# Side-Chain Substitutions in a Minibinder for a Striga Protein

The target is a 3-N-acetylglucosaminyltransferase family protein from Striga, or possibly one domain of it.

Target sequence: MARGKITLLPLSTLIILLLTSHTQGDERACAPTITQRLTGYAIMGNPQWEVTIWMGCHCDIYNLVVSCAFFGSTDPKTNPGIIQKYVENLCLINQGYPLYGYMAYKFTYAWHRVEMTPDLFELNCTNY

Starting binder sequence: MAAFSRAERRRYYAAALEAFRRGDPAEAHRLIQRAKNRSPDGNRRLVFDNRERKTEKELEALLELLLRRR

Structure prediction before any mutation:
Amino acid sequence: MARGKITLLPLSTLIILLLTSHTQGDERACAPTITQRLTGYAIMGNPQWEVTIWMGCHCDIYNLVVSCAFFGSTDPKTNPGIIQKYVENLCLINQGYPLYGYMAYKFTYAWHRVEMTPDLFELNCTNY
Amino acid sequence: MAAFSRAERRRYYAAALEAFRRGDPAEAHRLIQRAKNRSPDGNRRLVFDNRERKTEKELEALLELLLRRR
Repeated sequence: MARGKITLLPLSTLIILLLTSHTQGDERACAPTITQRLTGYAIMGNPQWEVTIWMGCHCDIYNLVVSCAFFGSTDPKTNPGIIQKYVENLCLINQGYPLYGYMAYKFTYAWHRVEMTPDLFELNCTNY
Repeated sequence: MAAFSRAERRRYYAAALEAFRRGDPAEAHRLIQRAKNRSPDGNRRLVFDNRERKTEKELEALLELLLRRR
């Protein structure tokens, strides 16, 4: 982790950077990584996206909630057991059931791109 | 250490919502963490992103999720 950057910044910028720090495979900073790619297909005029949720650590994640403003899908294969609108701008992943460490979980939707970022989750790191 | 009952956790979550309504999200977060740590699944570390504003409806729904057992 490159720490030298924080000594060259104003205090307010340092606080913002610390609040936006990210995981680089450090198990203490275990958090889901969410990426999306176009599949190249369209369904009812909407581009199809493949979402990958990946865990780079041994911890299991429970109750994963992601931001998902205006989420919808015209893709009949979009699995409501994997992603569902929970409340307003939040979606529940896998009905709150665990996503296991070191595994990738994939699903598709067909819509405009919905930015998805983790909002709330619980880590269980005691299952070696 | 005695885990909080569901009713005790609900009281903490109600207090957290009140702190949120009066514009004190740090107090809300602290109350949520305290109740979570005293729950039957307190060994699961709660990560809660408070960098974005949530609506009261969203916060309430998240607190209900934490009361469920998984």

All structures and outcomes here came from computational prediction, and none was measured in an assay.

## 1. Position 55

The first mutant changed binder threonine 55 to asparagine. This loop threonine hydrogen-bonded to target Glu88 and packed against it.

The mutant was predicted to bind far worse than the starting design, which remained the parent sequence. Asn55 made no stable contact, and binder Lys36 lost its salt bridge to target Glu122. Asparagine can also donate hydrogen bonds, so threonine's shape probably mattered.

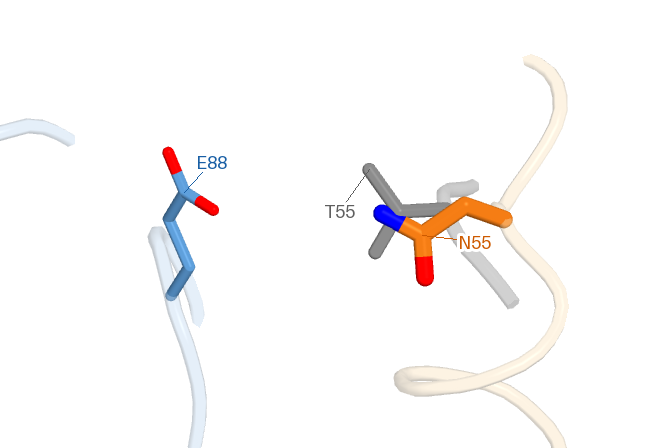
Threonine 55 to asparagine near target Glu88, with the old side chain gray, the new one orange and target residues blue. These views use one predicted model apiece and draw its polar contacts as dashes; the discussion ignores those that don't recur across predictions.

## 2. Positions 46, 51, 62 and 66

The substitutions were leucine 46 to valine, arginine 51 to lysine, and leucines 62 and 66 to tyrosine. Leu46, in the binder's strand, rested on target Leu120, while Arg51 had no stable partner. In the third helix, Leu62 packed against target Val65, Leu90 and Leu120, and Leu66 grazed target Leu120 and Glu122.

Predicted binding was greatly reduced, and the complex could not be modelled reliably. Tyr62 may have crowded the hydrophobic patch, although its effect was not isolated.

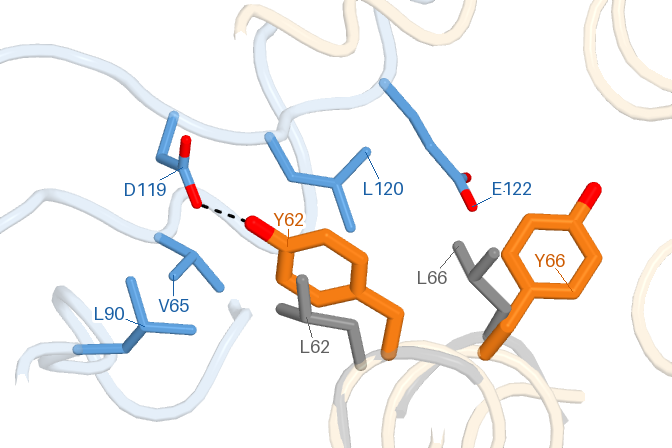
Leucines 62 and 66 to tyrosine, with target Val65, Leu90, Asp119, Leu120 and Glu122.

## 3. Positions 45, 48, 49 and 58

This mutant changed arginine 45 to glutamate, phenylalanine 48 to methionine, aspartate 49 to asparagine and glutamate 58 to glutamine. Arg45 and Asp49 formed backbone hydrogen bonds with target Leu123 and Asp119, respectively, and Phe48 lay against target Leu120. Glu58 packed on target Val87, Glu88 and Leu90 and bonded to the target's Asn89 backbone.

The combination was predicted to improve binding and became the parent sequence. Glu45 and Asn49 preserved the backbone pairing, Asn49 also packed on target Asp119, and Met48 still met target Leu120. Gln58 bonded to the target's Glu88 backbone and kept contact with its Leu90. The old acids at 49 and 58 had sat close to target acids, so neutral amides plausibly relieved repulsion, though no single substitution could be credited.

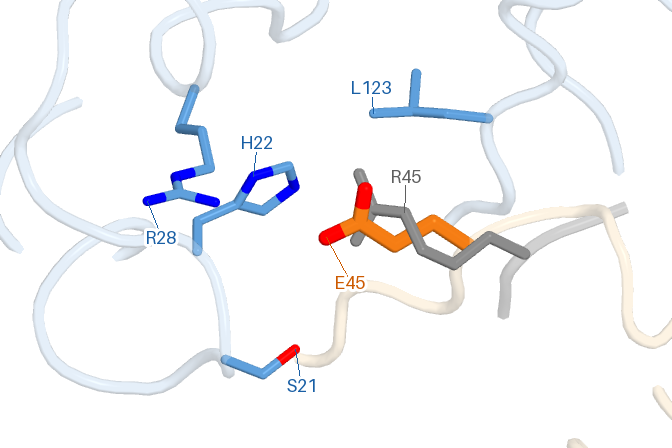
Arginine 45 to glutamate, with target Ser21, His22, Arg28 and Leu123.

## 4. Position 44

Arginine 44 to glycine removed a loop side chain that lay against target Tyr62.

The mutant ranked far worse. Gly44 had no lasting contact, and the binder docked differently, suggesting that arginine helped set its orientation.

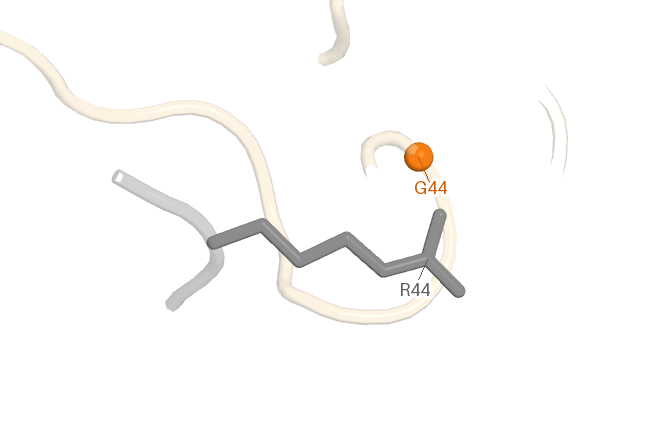
Arginine 44 to glycine, with the two binders overlaid and no target residue near enough to draw.

## 5. Positions 51, 55, 62 and 64

Here arginine 51 went to aspartate, threonine 55 to lysine, leucine 62 to isoleucine and glutamate 64 to phenylalanine. Arg51 and Glu64 only brushed target Leu14 and Tyr86, respectively. Thr55 bonded to target Glu88, and Leu62 filled the hydrophobic patch.

These changes were predicted to impair binding severely, leaving no trustworthy docking. Losing threonine's hydrogen bond or altering the branching at 62 could have contributed.

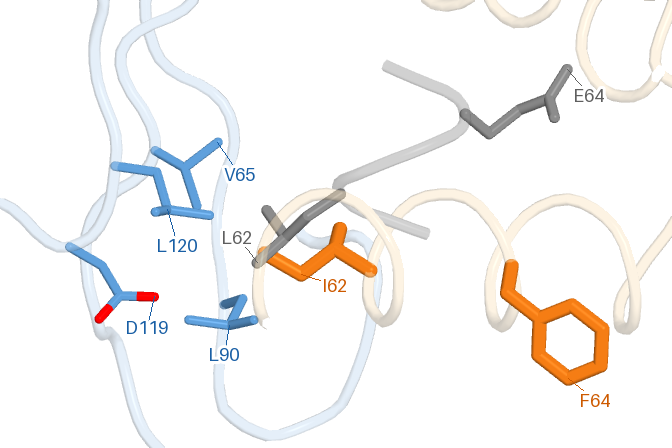
Leucine 62 to isoleucine and glutamate 64 to phenylalanine, with target Val65, Leu90, Asp119 and Leu120.

## 6. Position 43

Asparagine 43 to tyrosine enlarged a loop residue that skimmed target Leu123, Asn124 and Thr126.

Predicted binding was reduced. Tyr43 skimmed the same residues, while binder Leu66 gained packing on target Leu120 and binder Lys36 stopped packing on target Glu122. The ring apparently added little, but the contacts did not clearly explain the decline.

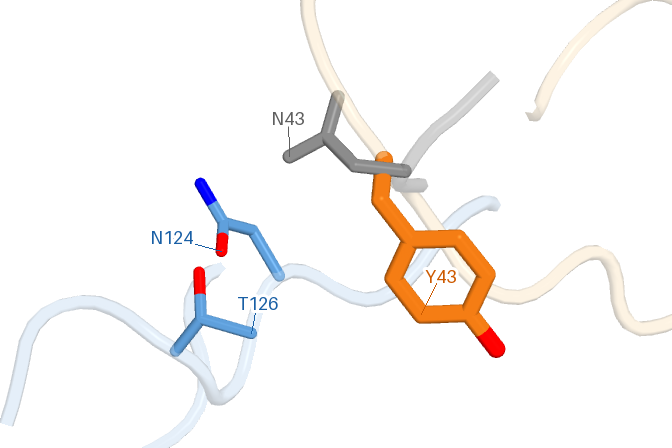
Asparagine 43 to tyrosine, with target Asn124 and Thr126.

## 7. Position 44

Arginine 44 to glutamine put a shorter, neutral side chain where arginine met target Tyr62.

This mutant was predicted to bind much worse. As with glycine, the contact vanished and the binder took another orientation. Arginine's reach or positive charge, both suited to an aromatic ring, probably mattered.

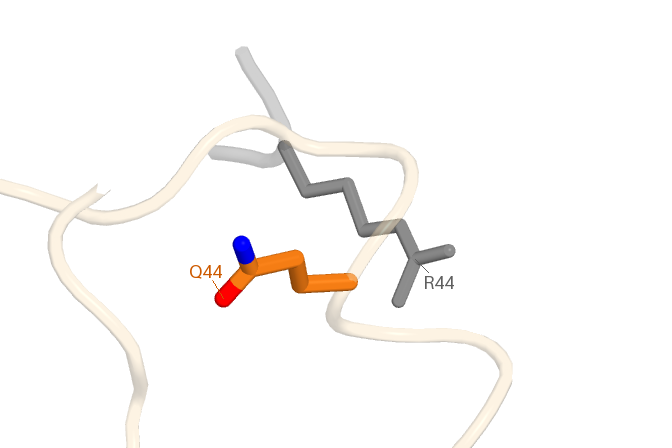
Arginine 44 to glutamine, with the two binders overlaid and no target residue near enough to draw.

## 8. Positions 36, 47, 62 and 65

The substitutions were lysine 36 to histidine, valine 47 to isoleucine, leucine 62 to arginine and leucine 65 to phenylalanine. Lys36, in the second helix, formed the salt bridge to target Glu122, and Val47 paired with and packed on target Phe121. Leu62 occupied the hydrophobic patch, while Leu65 touched target Asn63, Tyr86 and Leu92.

The mutant ranked far worse, and its placement was uncertain. Burying a charge at 62 was one plausible cause among several.

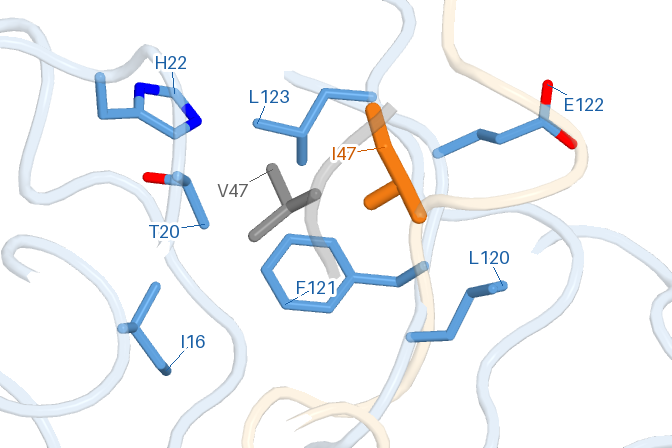
Valine 47 to isoleucine, overlaid on the parent complex, with target Ile16, Thr20, His22 and Leu120 through Leu123.

## 9. Position 48

Methionine 48 to glutamine altered a strand residue that packed against target Leu120.

Predicted binding fell sharply, and no dependable complex emerged. The two side chains are similar in length, so a polar amide was probably a poor partner for the target's leucine.

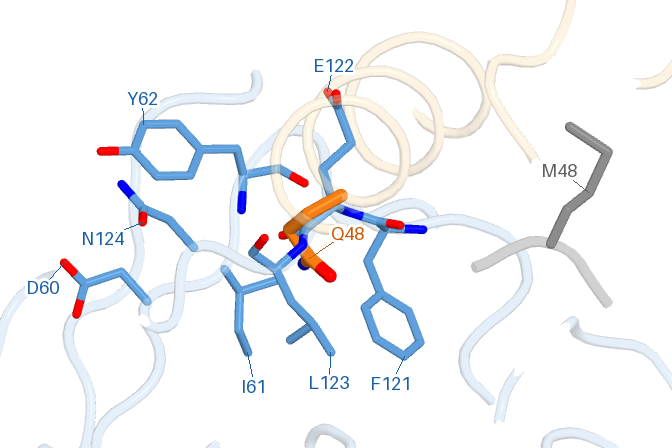
Methionine 48 to glutamine, overlaid on the parent complex, with target Asp60 through Tyr62 and Phe121 through Asn124.

## 10. Positions 55, 57, 58 and 61

This mutant changed threonine 55 to valine, lysine 57 to arginine, glutamine 58 to asparagine and alanine 61 to serine. Thr55, Lys57 and Gln58 all contacted target Glu88. Ala61 nestled against target Tyr86 and Val87, its backbone bonding to that tyrosine.

The set was predicted to impair binding greatly and gave no reliable arrangement. Valine lacks threonine's hydroxyl and asparagine is shorter than glutamine, so the hydrogen bonds to target Glu88 may have suffered.

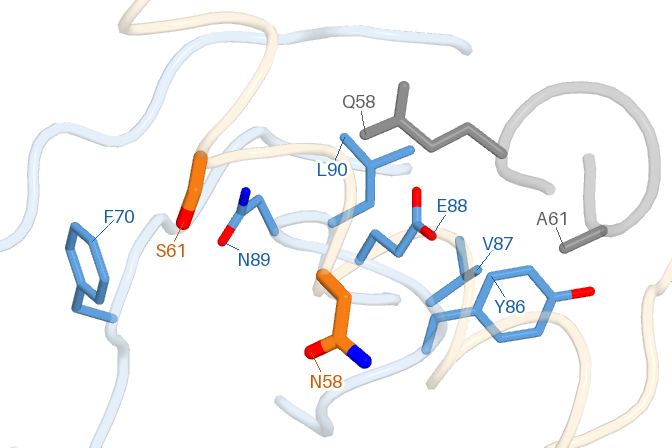
Glutamine 58 to asparagine and alanine 61 to serine, overlaid on the parent complex, with target Phe70 and Tyr86 through Leu90.

## 11. Positions 36, 57, 61 and 66

Here lysine 36 went to tyrosine, lysine 57 to arginine, alanine 61 to valine and leucine 66 to phenylalanine. Lys36 and Leu66 contacted target Glu122, Lys57 lay on target Glu88, and Ala61 met target Tyr86 and Val87.

The mutant was predicted to bind far worse, and the binder shifted. Tyr36 only grazed target Glu122, which instead formed a salt bridge with binder Arg44. Arg57 moved to target Val87, Val61 kept alanine's packing partners, and Phe66 reached target Leu120. Binder Arg70 lost hold of target Gln95 through Tyr97. Added bulk may have displaced the third helix.

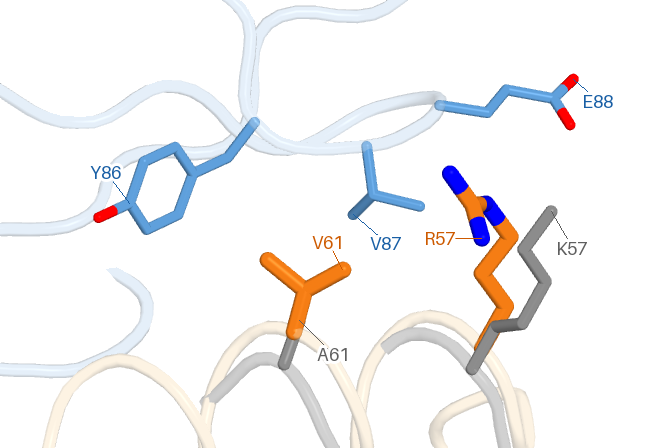
Alanine 61 to valine and lysine 57 to arginine, with target Tyr86, Val87 and Glu88.

## 12. Position 4

Phenylalanine 4 to leucine changed a loop residue near the binder's N-terminus that had no stable target contact.

Predicted binding was improved, and this mutant became the parent sequence. Leu4 had no stable contact either, but binder Asn50 gained a hydrogen bond to target Asp119. The effect was presumably indirect, and the contacts did not reveal how it arose.

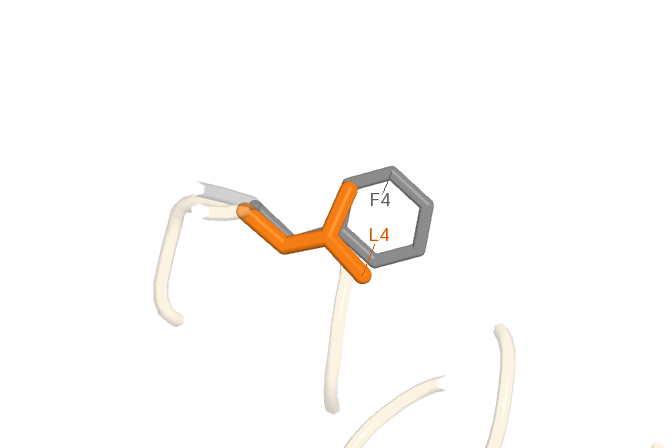
Phenylalanine 4 to leucine, with no target residue near enough to draw.

## 13. Positions 5, 28, 43 and 48

The substitutions were serine 5 to threonine, alanine 28 to glycine, asparagine 43 to lysine and methionine 48 to leucine. Ser5 and Ala28 had no lasting target contacts, Asn43 skimmed the interface edge, and Met48 lay on target Leu120.

The mutant ranked far worse. Leu48 kept that packing and Lys43 reached target Thr126, but binder Lys36 and Asn50 lost their links to target Glu122 and Asp119. Glycine may have loosened the second helix, which carries Lys36, although this was not tested separately.

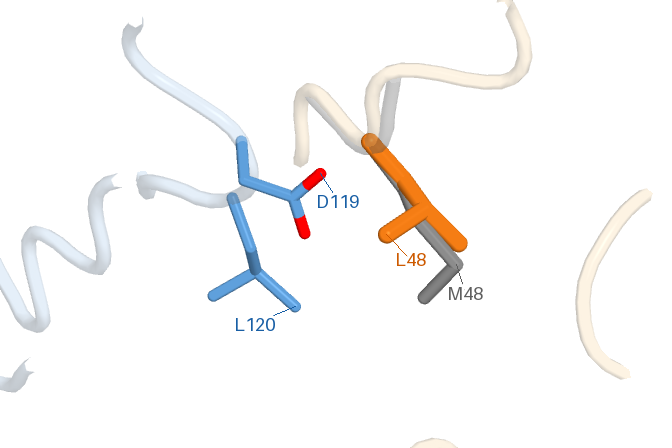
Methionine 48 to leucine, with target Asp119 and Leu120.

## 14. Positions 36, 43, 68 and 70

This mutant changed lysine 36 to asparagine, asparagine 43 to tyrosine, arginine 68 to asparagine and arginine 70 to isoleucine. Lys36 paired with target Glu122, and Asn43 was peripheral. Both tail arginines bonded to the backbone of target Gln95, and Arg70 also lay on target Tyr97.

Predicted binding was much reduced. The new residues at 36, 68 and 70 made no stable contacts, probably lacking the reach and charge, and Tyr43 remained marginal. Binder Tyr13 and Arg44 engaged target Glu122, evidently without compensating.

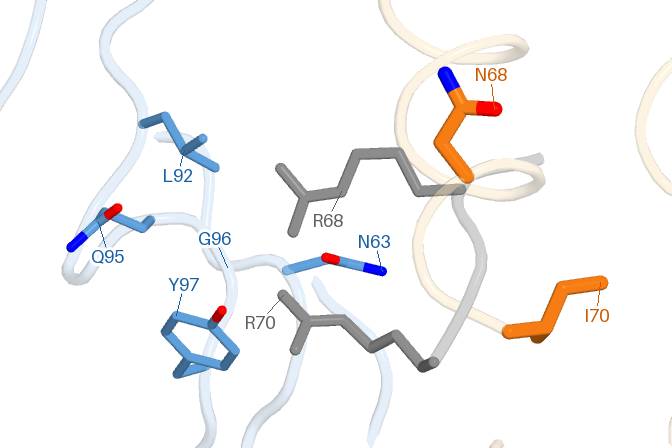
Arginine 70 to isoleucine and arginine 68 to asparagine, with target Asn63, Leu92 and Gln95 through Tyr97.

## 15. Positions 43, 47, 61 and 70

Here asparagine 43 went to isoleucine, valine 47 to methionine, alanine 61 to phenylalanine and arginine 70 to asparagine. Asn43 lay at the rim, Val47 paired with target Phe121, Ala61 met target Tyr86 and Val87, and Arg70 held target Gln95 and Tyr97.

The mutant was predicted to bind far worse, with no credible docking. A ring may not have fitted in alanine's space, though the other substitutions could share the blame.

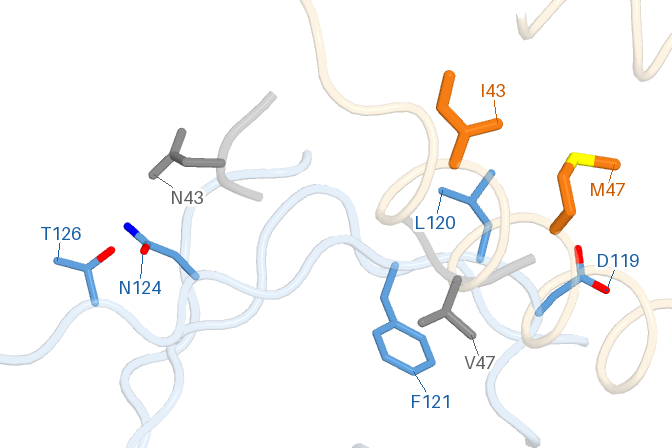
Valine 47 to methionine and asparagine 43 to isoleucine, overlaid on the parent complex, with target Asp119 through Phe121, Asn124 and Thr126.

## 16. Positions 45, 62, 65 and 68

The substitutions were glutamate 45 to valine, leucine 62 to arginine, leucine 65 to threonine and arginine 68 to leucine. Glu45 paired with target Leu123, the leucines covered the patches around target Leu90 and Leu92, and Arg68 bonded to target Gln95.

This set ranked far worse and could not be placed with confidence. Charged and polar replacements for the leucines probably disrupted hydrophobic packing.

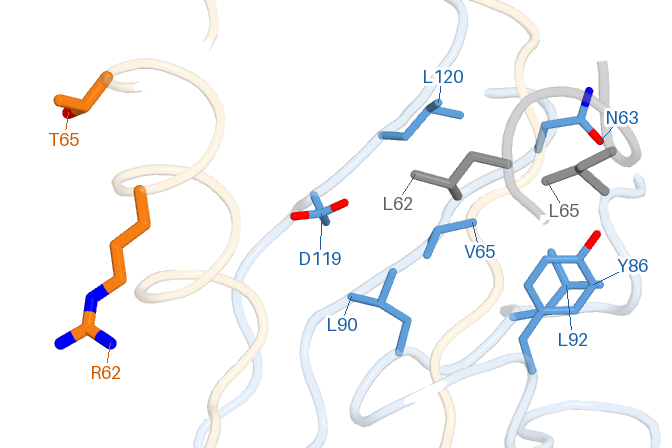
Leucine 62 to arginine and leucine 65 to threonine, overlaid on the parent complex, with target Asn63, Val65, Tyr86, Leu90, Leu92, Asp119 and Leu120.

## 17. Position 43

Asparagine 43 to lysine placed a charge where asparagine lightly touched target Leu123, Asn124 and Thr126.

The substitution was predicted to impair binding strongly. Lys43 only brushed target Leu123, and binder Asn49 and Asn50 lost hydrogen bonds to the target's Pro118 backbone and Asp119, respectively. Together with the tyrosine result, this suggested that asparagine helped position the neighboring strand.

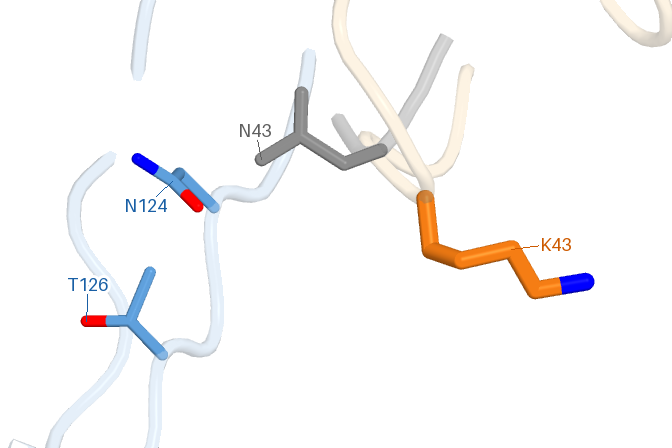
Asparagine 43 to lysine, with target Asn124 and Thr126.

## What the predictions favor

The best design was mutant 12, which carried Leu4, Glu45, Met48, Asn49 and Gln58. It ranked far better than the start, with a confidently modelled interface.

Final binder sequence: MAALSRAERRRYYAAALEAFRRGDPAEAHRLIQRAKNRSPDGNRELVMNNRERKTEKQLEALLELLLRRR

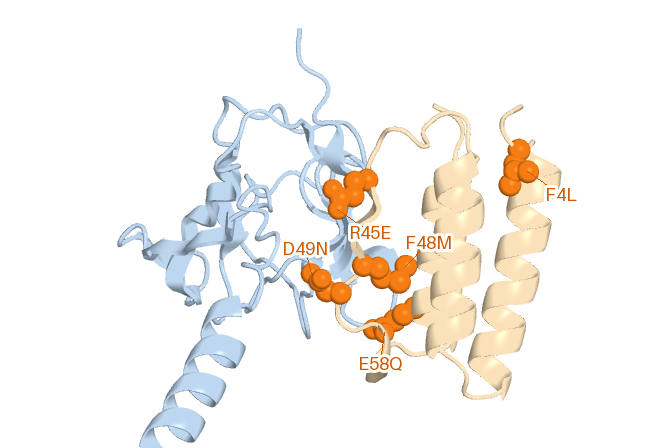
The final complex, with the target pale blue, the binder pale orange and side chains that differ from the start as orange spheres.

The predictions favored a binder strand whose residues 45, 47 and 49 paired with the backbone of target Leu123, Phe121 and Asp119. Nonpolar binder residues at 46, 48 and 62 covered target Leu120, with Leu62 and Leu65 extending the packing to target Leu90 and Leu92. Neutral amides at 49 and 58 appeared to suit the nearby target acids.

Single substitutions supported keeping binder Asn43, Arg44 against target Tyr62, Thr55 against target Glu88, and a nonpolar residue at 48. Evidence for binder Lys36, a small residue at 61, leucines at 62 and 65, and arginines at 68 and 70 came only from combined changes. The main things to avoid appeared to be polar groups in the hydrophobic patch, extra bulk on the third helix's contact face, and acids facing target Glu88 or Asp119.